# Fitting a helical minibinder to an acidic helix and an exposed strand

How does a small protein hold a surface that is charged in one place and greasy in the next? This site, on a halobacterial output domain-containing protein from Halobacteriales, sets an acidic helix beside a strand with an exposed aromatic ring. A binder has to cover the nonpolar patches while leaving polar groups either solvated or paired.

The target sequence, possibly one domain of the full protein: MSEMAESATRVVLSYDPAGIDEVSRFWVEDELGSDDVAEHLRDAHGTLAEGDAVEEFVSKGCGVPVSVTLRVERVDGGAEIGNETAINVRPWD

The starting minibinder, 63 residues long: SPEIEAVAEEYLKIARQIRRRIREAEEAGNEVNAEYYERLLRELYDDFVMVIEFLAERERANQ

The predicted pose of the binder on its target:
Amino acid sequence: MSEMAESATRVVLSYDPAGIDEVSRFWVEDELGSDDVAEHLRDAHGTLAEGDAVEEFVSKGCGVPVSVTLRVERVDGGAEIGNETAINVRPWD
Amino acid sequence: SPEIEAVAEEYLKIARQIRRRIREAEEAGNEVNAEYYERLLRELYDDFVMVIEFLAERERANQ
Repeated sequence: MSEMAESATRVVLSYDPAGIDEVSRFWVEDELGSDDVAEHLRDAHGTLAEGDAVEEFVSKGCGVPVSVTLRVERVDGGAEIGNETAINVRPWD
Repeated sequence: SPEIEAVAEEYLKIARQIRRRIREAEEAGNEVNAEYYERLLRELYDDFVMVIEFLAERERANQ
């Protein structure tokens, strides 16, 4: 039997809500939980490790997108990010 | 006008950052990433056009 590289089953990322303008926060948080952002994050990163930080532009529905720093809080399973890796984004604290 | 030029420079700075990410995604073959950033760039340019048109009309009205 061949060994197969293990994919992460889930990655938990966090952000600081104080870094998002109050007017845009609801939209940005909704976008951060969207399938579009999850698909983008899975495709953009081959591996992620706890303690990594990534900076992402996130839509606020119109206008200039907002830059959000996402910190990797936890990686379950292997370190490789694949099509089936669940992406969970939550506010820090 | 200096006001319009300052606003345009701010938008173009952000647009350059997004275009760089599009180029990097295309070079890596990451079509999903490229499409993600292309959508953000379209949103930015739509807003840019509206803001510039607003400022230009305001300047004409003040003359």

All structures and binding effects here are predicted by computation, and none has been measured in a laboratory.

The binder's first helix lies across the target's Phe57, Val64 and Pro65. Its second runs from the target's helix, around His40 and Asp43, to the loop at Gly63. Each step makes substitutions in the parent, the best design so far, and they carry forward only if the variant ranks better.

## Along the two binder helices

Step 1 combines V32E and D47E, and the variant ranks far worse. In the parent, the binder's Val32 rests against the target's Glu39 and Asp43, while its Asp47 meets the target's Gly63. A new carboxylate at position 32 could repel those acids, but the variant cannot be placed reliably, so this is only an inference.

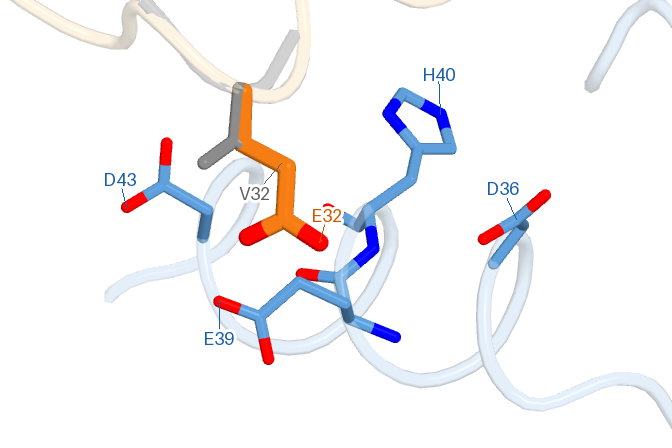
V32E laid onto the parent's pose, with the old side chain gray, the new one orange, and target residues including Glu39 and Asp43 blue. Here and below, any dashes link polar atoms that lie close in one sampled model; the text goes by what most predictions agree on, which may be fewer bonds.

With I14H and Y36F in step 2, predicted affinity is much lower. The binder's Ile14 had touched the target's Val64, and its Tyr36 had lain against the target's Val37 and His40 while hydrogen bonding to the Phe57 backbone. Phenylalanine lacks the hydroxyl for that bond, and histidine is more polar than isoleucine. No dependable complex emerges to show which matters.

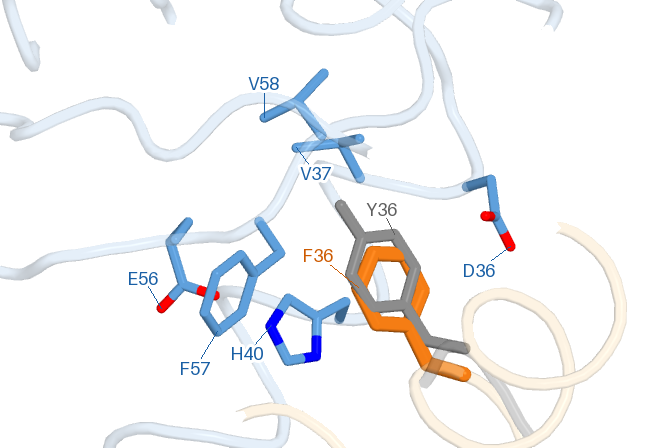
Y36F near the target's Val37, His40 and Phe57.

Step 3 tries Y36S and Y37I, and the modelled interface deteriorates sharply. Both tyrosines contact the target's His40 in the parent, and Tyr37 also leans on the target's Phe57 and hydrogen bonds to His40 and Glu56. The variant's position is uncertain, but the shorter replacements probably cannot bridge helix and strand as the rings do.

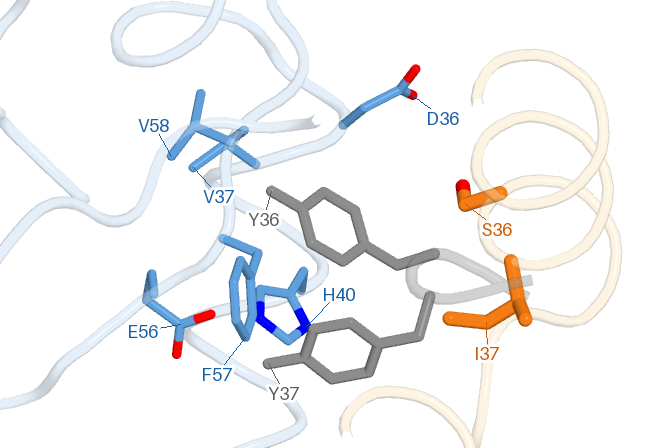
Y36S and Y37I laid onto the parent's pose, by the target's His40, Glu56 and Phe57.

I18T and L40I, in step 4, rank worse. The binder's Ile18 and Leu40 converge from separate helices on the target's Phe57 and Pro65. Threonine offers less nonpolar surface, and isoleucine branches closer to the backbone than leucine. Either might loosen this cluster, though the modelled arrangement is too doubtful to tell.

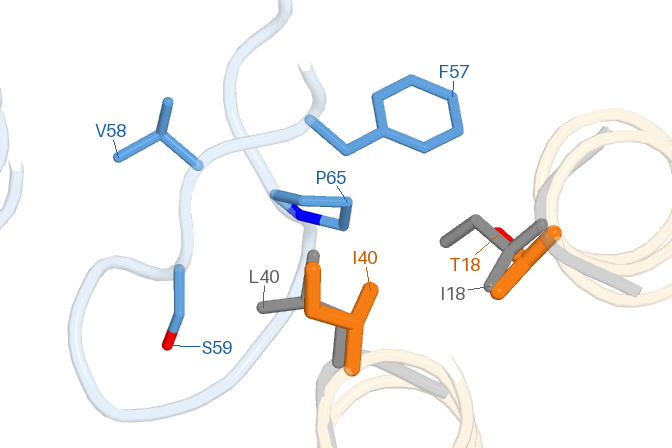
L40I and I18T around the target's Phe57, Ser59 and Pro65.

## The binder's loop and the acidic helix

Step 5 introduces N30K and N33M, and the modelled interaction gets much stronger. In the binder's loop, Asn30 only grazed the target's Asp43, whereas Lys30 lies against Asp43 and Ala44 and hydrogen bonds to the Ala44 backbone. On the second helix, Met33 gives up asparagine's hydrogen bond to the target's His40 but still contacts His40 and Ala44. The binder's Val32 and Met33 both gain backbone hydrogen bonds to the target's Asp43.

Lysine plausibly suits the end of an acidic helix, and methionine can mould itself to a ring and a methyl group, though their shares cannot be separated here. Farther along, the binder's Leu40 and Leu44 leave the target's Pro65, with Leu44 moving onto Val64. This variant becomes the parent.

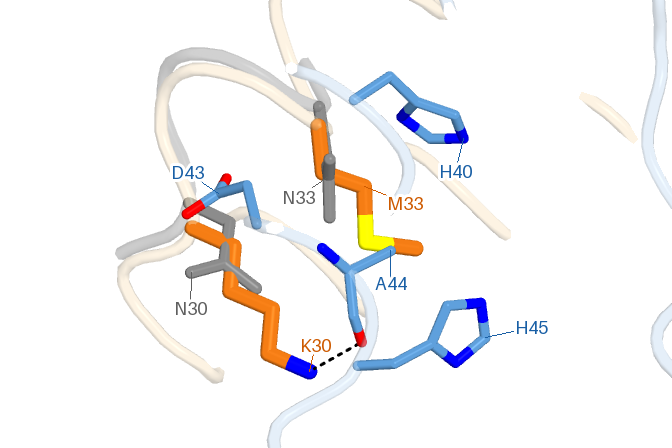
N33M and N30K beside the target's His40, Asp43 and Ala44.

After K30L, E31L and V32I in step 6, the design is less likely to bind, by the model. The binder's Leu30 touches the target's Asp43 but loses lysine's hold on Ala44. Binder positions 31 and 32 keep their previous contacts, which points to the missing lysine as the likeliest cause.

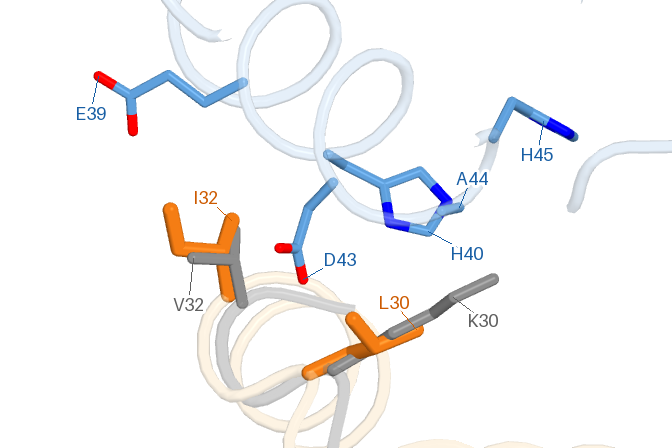
V32I and K30L near the target's Glu39, Asp43 and Ala44.

Step 7 brings V32I, M33A and Y36K, and predicted affinity is far lower. The binder's Lys36 forms salt bridges with the target's Glu31 and Asp36, but forfeits tyrosine's contact with Val37 and its bond to the Phe57 backbone. The binder's Ala33 falls short of the target's His40, and its Arg39 loses a salt bridge to the target's Glu31. The new charge pairing apparently cannot repay these losses.

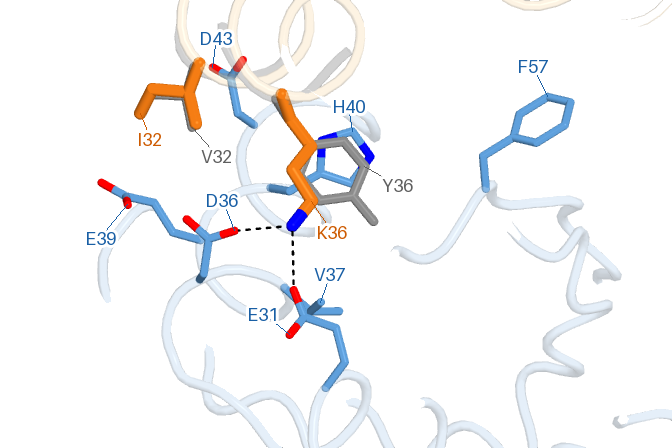
Y36K and V32I with the target's Glu31, Asp36, His40 and Asp43.

## From the target's glycine loop to the central aromatics

In step 8, E31W, E43D and L44Y go in together, and the modelled interface improves. Where the binder's Leu44 met the target's Val64, Tyr44 sits against Pro65 and forms a backbone-to-backbone hydrogen bond with Gly63. The binder's Trp31 adds a backbone hydrogen bond to the target's Asp43. Shortening binder residue 43 costs a bond to the target's Ser59, and the binder's Tyr11, Arg39 and Asp47 also shed contacts.

Aromatic rings often pair well with proline, and removing a glutamate may ease repulsion near the acidic helix, but no single substitution can be credited. All three pass into the new parent.

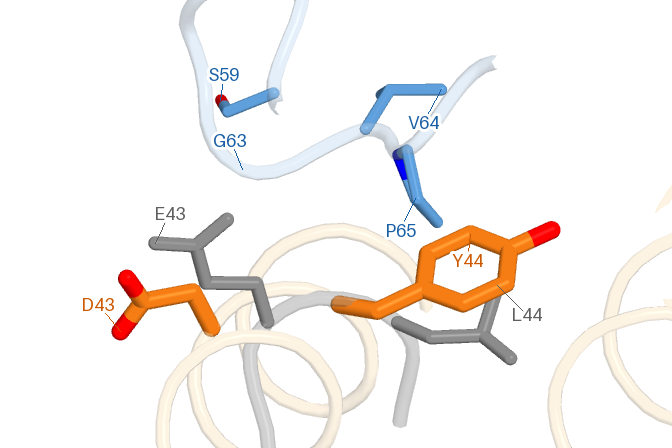
L44Y and E43D by the target's Ser59, Gly63, Val64 and Pro65.

Step 9, with M33K, Y37S and R39T, ranks far worse. The parent's Met33 and Tyr37 both contact the target's His40, and its Arg39 pairs with the target's Asp36. The substitutions put charge on a nonpolar contact, remove a ring and remove a salt bridge partner. Any might contribute, and the model finds no convincing placement.

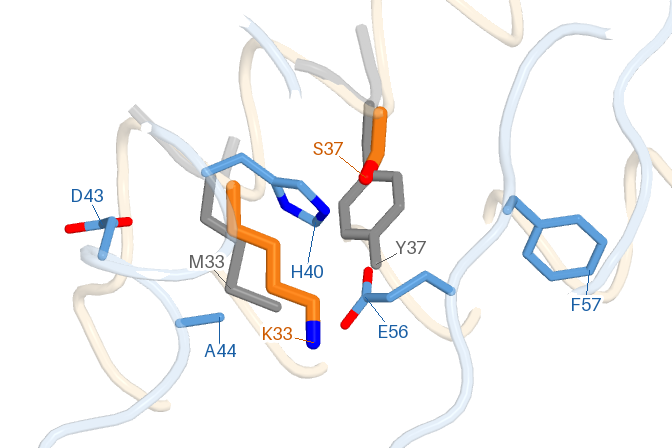
M33K and Y37S laid onto the parent's pose, near the target's His40, Ala44 and Phe57.

Step 10 makes I14N, R21F and Y36H, and the modelled interaction gets much weaker. The parent's Ile14 is by now peripheral, but its Arg21 and Tyr36 hydrogen bond to the target's backbone at Glu55 and Phe57, respectively. Phenylalanine cannot make such a bond, and histidine may be too short, although there is no trustworthy structure to check.

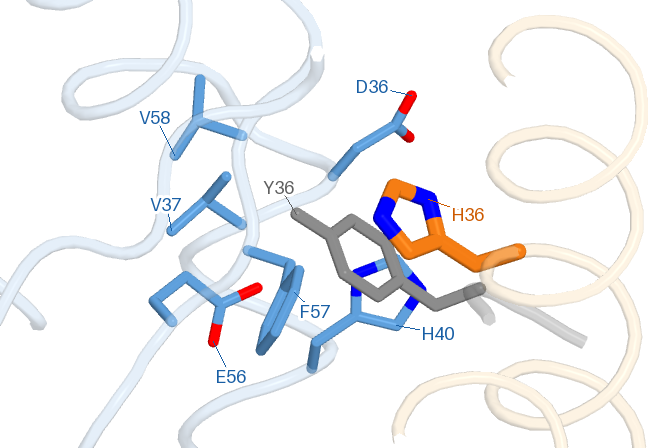
Y36H among the target's Val37, His40 and Phe57.

R21D, K30L and Y36F leave the step 11 design far less likely to bind, by the model. The binder adopts a different pose in which none of these positions keeps a consistent contact. Each substitution removes a group that bonded to the target's backbone, and the binder's Asp21 may also be repelled by the target's Glu55 and Glu56.

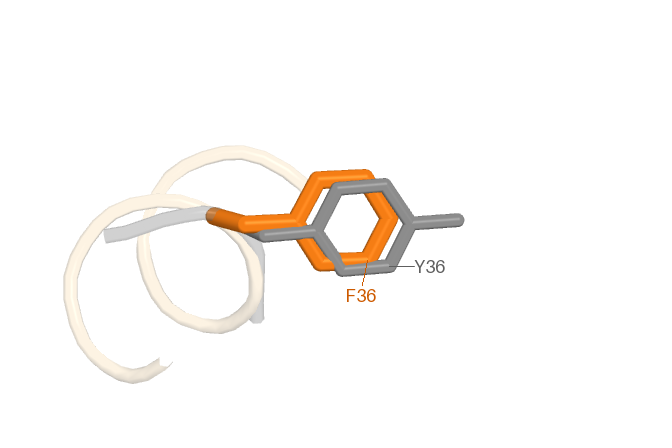
Y36F, with the parent binder laid onto the new pose and no target residue close enough to draw.

## The rim and the strand around Phe57

With D47H and Q63N in step 12, the ranking is essentially unchanged. The binder's Asp47 only skimmed the target's Cys62 and Val64, while His47 bonds to the Cys62 backbone and rests on Val64. The binder's terminal residue 63 has no lasting contact in either form. The added contacts bring no evident gain, and the parent stays.

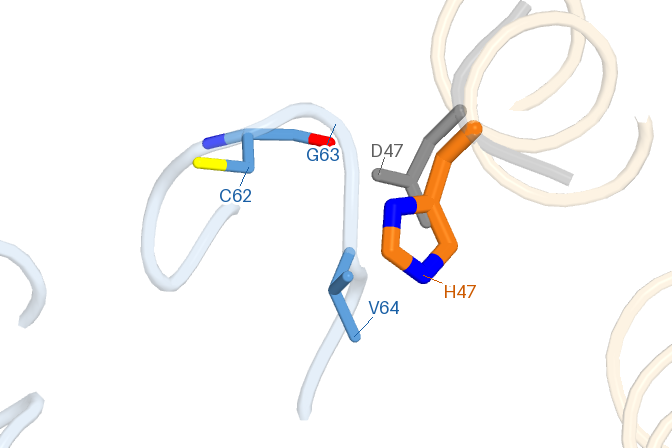
D47H beside the target's Cys62, Gly63 and Val64.

Step 13 combines I18M, R21F and Y37L, and the modelled interface deteriorates badly. All three original side chains touch the target's Phe57, and the binder's Arg21 and Tyr37 also bond to the target's Glu55 and Glu56. The replacements are all nonpolar and the docking becomes uncertain, suggesting that hydrophobicity alone does not satisfy this patch.

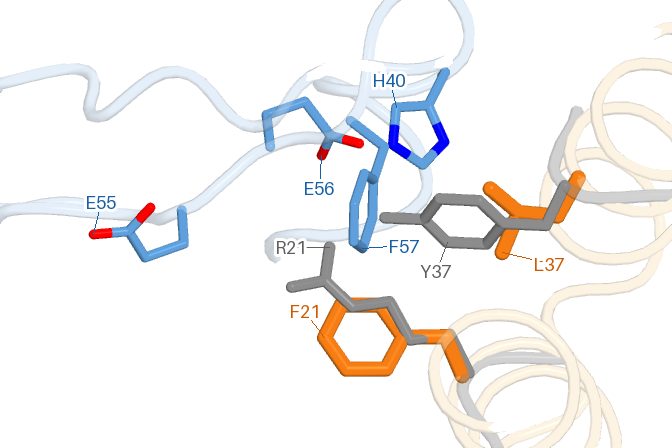
R21F and Y37L laid onto the parent's pose, by the target's Glu55, Glu56 and Phe57.

For R21K, Y36F and D43E in step 14, predicted affinity is much lower. The binder's Lys21 keeps arginine's charge but no longer holds the target. Its Phe36 still meets the target's Val37 and His40, without the bond to Phe57, and its residue 43 remains marginal. Even conservative substitutions seem costly when they release the strand's backbone.

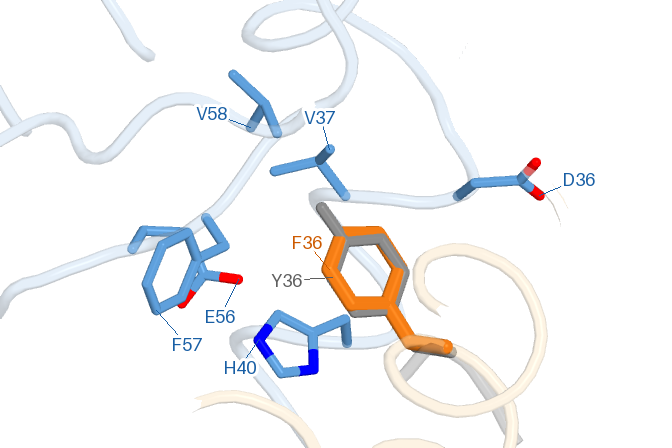
Y36F with the target's Val37, His40 and Phe57.

Step 15 pairs I14L with R21Y and ranks far worse. Both new side chains contact the target's Phe57, but arginine's bond to the Glu55 backbone disappears. The target's Glu56 also switches its hydrogen bond from the binder's Tyr37 to Tyr36. Extra nonpolar contact appears to be a poor exchange for arginine's charge and hydrogen bonding.

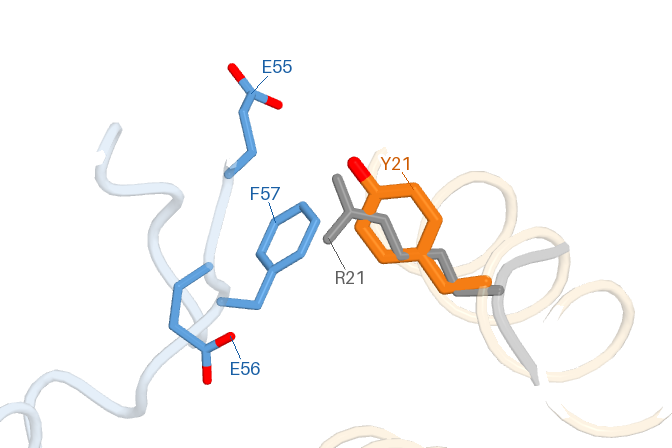
R21Y next to the target's Glu55, Glu56 and Phe57.

## The face of the second helix

Step 16 makes M33N, D43E and D47E, and the modelled interaction gets weaker. The binder's Asn33 regains its hydrogen bond to the target's His40, its Glu43 stays at the fringe, and its Glu47 reaches the target's Cys62. These contacts do not explain the decline, though it fits a preference for methionine at position 33.

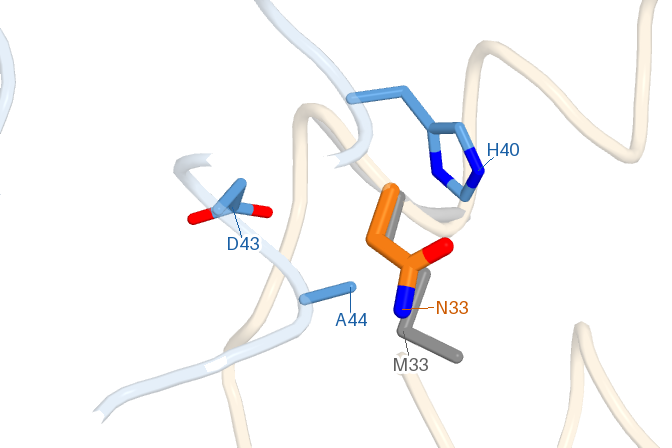
M33N near the target's His40, Asp43 and Ala44.

With I14F, K30V and L40M, the step 17 variant is much less likely to bind, by the model. Valine cannot reproduce the bond from the binder's Lys30 to the target's Ala44. Methionine may fit the target's Phe57 and Ser59 less well than leucine did, and phenylalanine adds bulk nearby. The predicted complex is too unreliable to separate these effects.

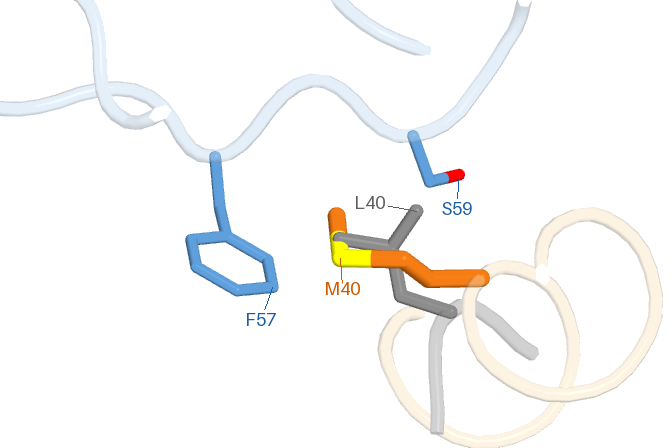
L40M by the target's Phe57 and Ser59.

Step 18 tries Y36F and Y37L, and the modelled interface deteriorates greatly. The binder's Phe36 stays against the target's helix but has no bond to the strand. Its Leu37 keeps none of tyrosine's contacts with the target's His40, Glu56 and Phe57, and its Gln17 also slips off Phe57. The tyrosines probably work by combining a broad ring with a polar tip.

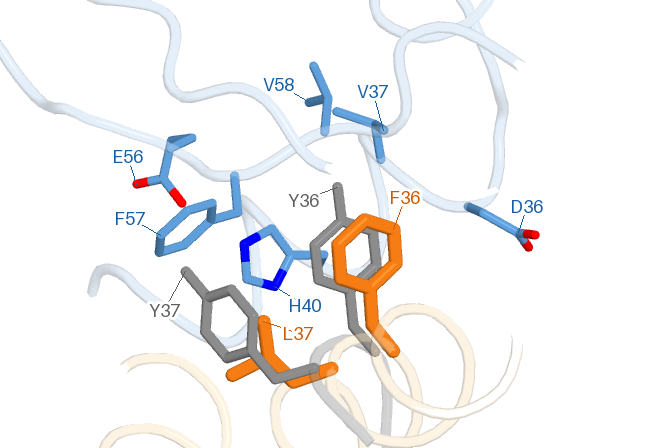
Y36F and Y37L among the target's Val37, His40, Glu56 and Phe57.

## The whole interface

The best design overall comes from step 8. It carries N30K, E31W, N33M, E43D and L44Y, ranks far better than the start, and has a confidently predicted interface.

Its sequence: SPEIEAVAEEYLKIARQIRRRIREAEEAGKWVMAEYYERLLRDYYDDFVMVIEFLAERERANQ

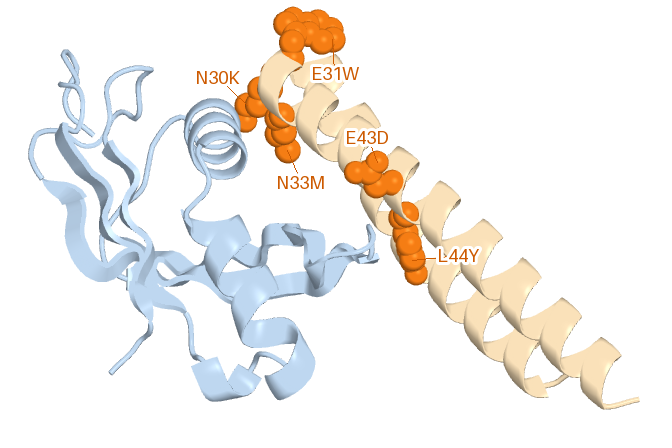
The final complex, with the target pale blue, the binder pale orange, and side chains that differ from the start as orange spheres.

The predictions favor a binder that surrounds the target's Phe57 while hydrogen bonding to the strand that carries it. On the binder, that means arginine at 21 and tyrosines at 36 and 37, supported by nonpolar Ile18 and Leu40. Every variant that changes 21, 36 or 37 ranks far worse, although each also carries other substitutions.

Against the target's acidic helix, the model prefers binder Lys30 reaching the backbone of the target's Ala44, and flexible, nonpolar Met33 beside the target's His40. The binder's Val32 and salt-bridging Arg39 are retained there. Its Trp31, Asp43 and Tyr44 are favored as a group, with the tyrosine lying on the target's Pro65, while position 47 tolerates histidine.

The predictions argue against adding acid beside the target's carboxylates, shrinking the central aromatics, or trading side chains that bond to the target's backbone for purely hydrophobic ones. Positive charge alone does not appear sufficient either: the favored side chains have the length and shape to reach a particular partner.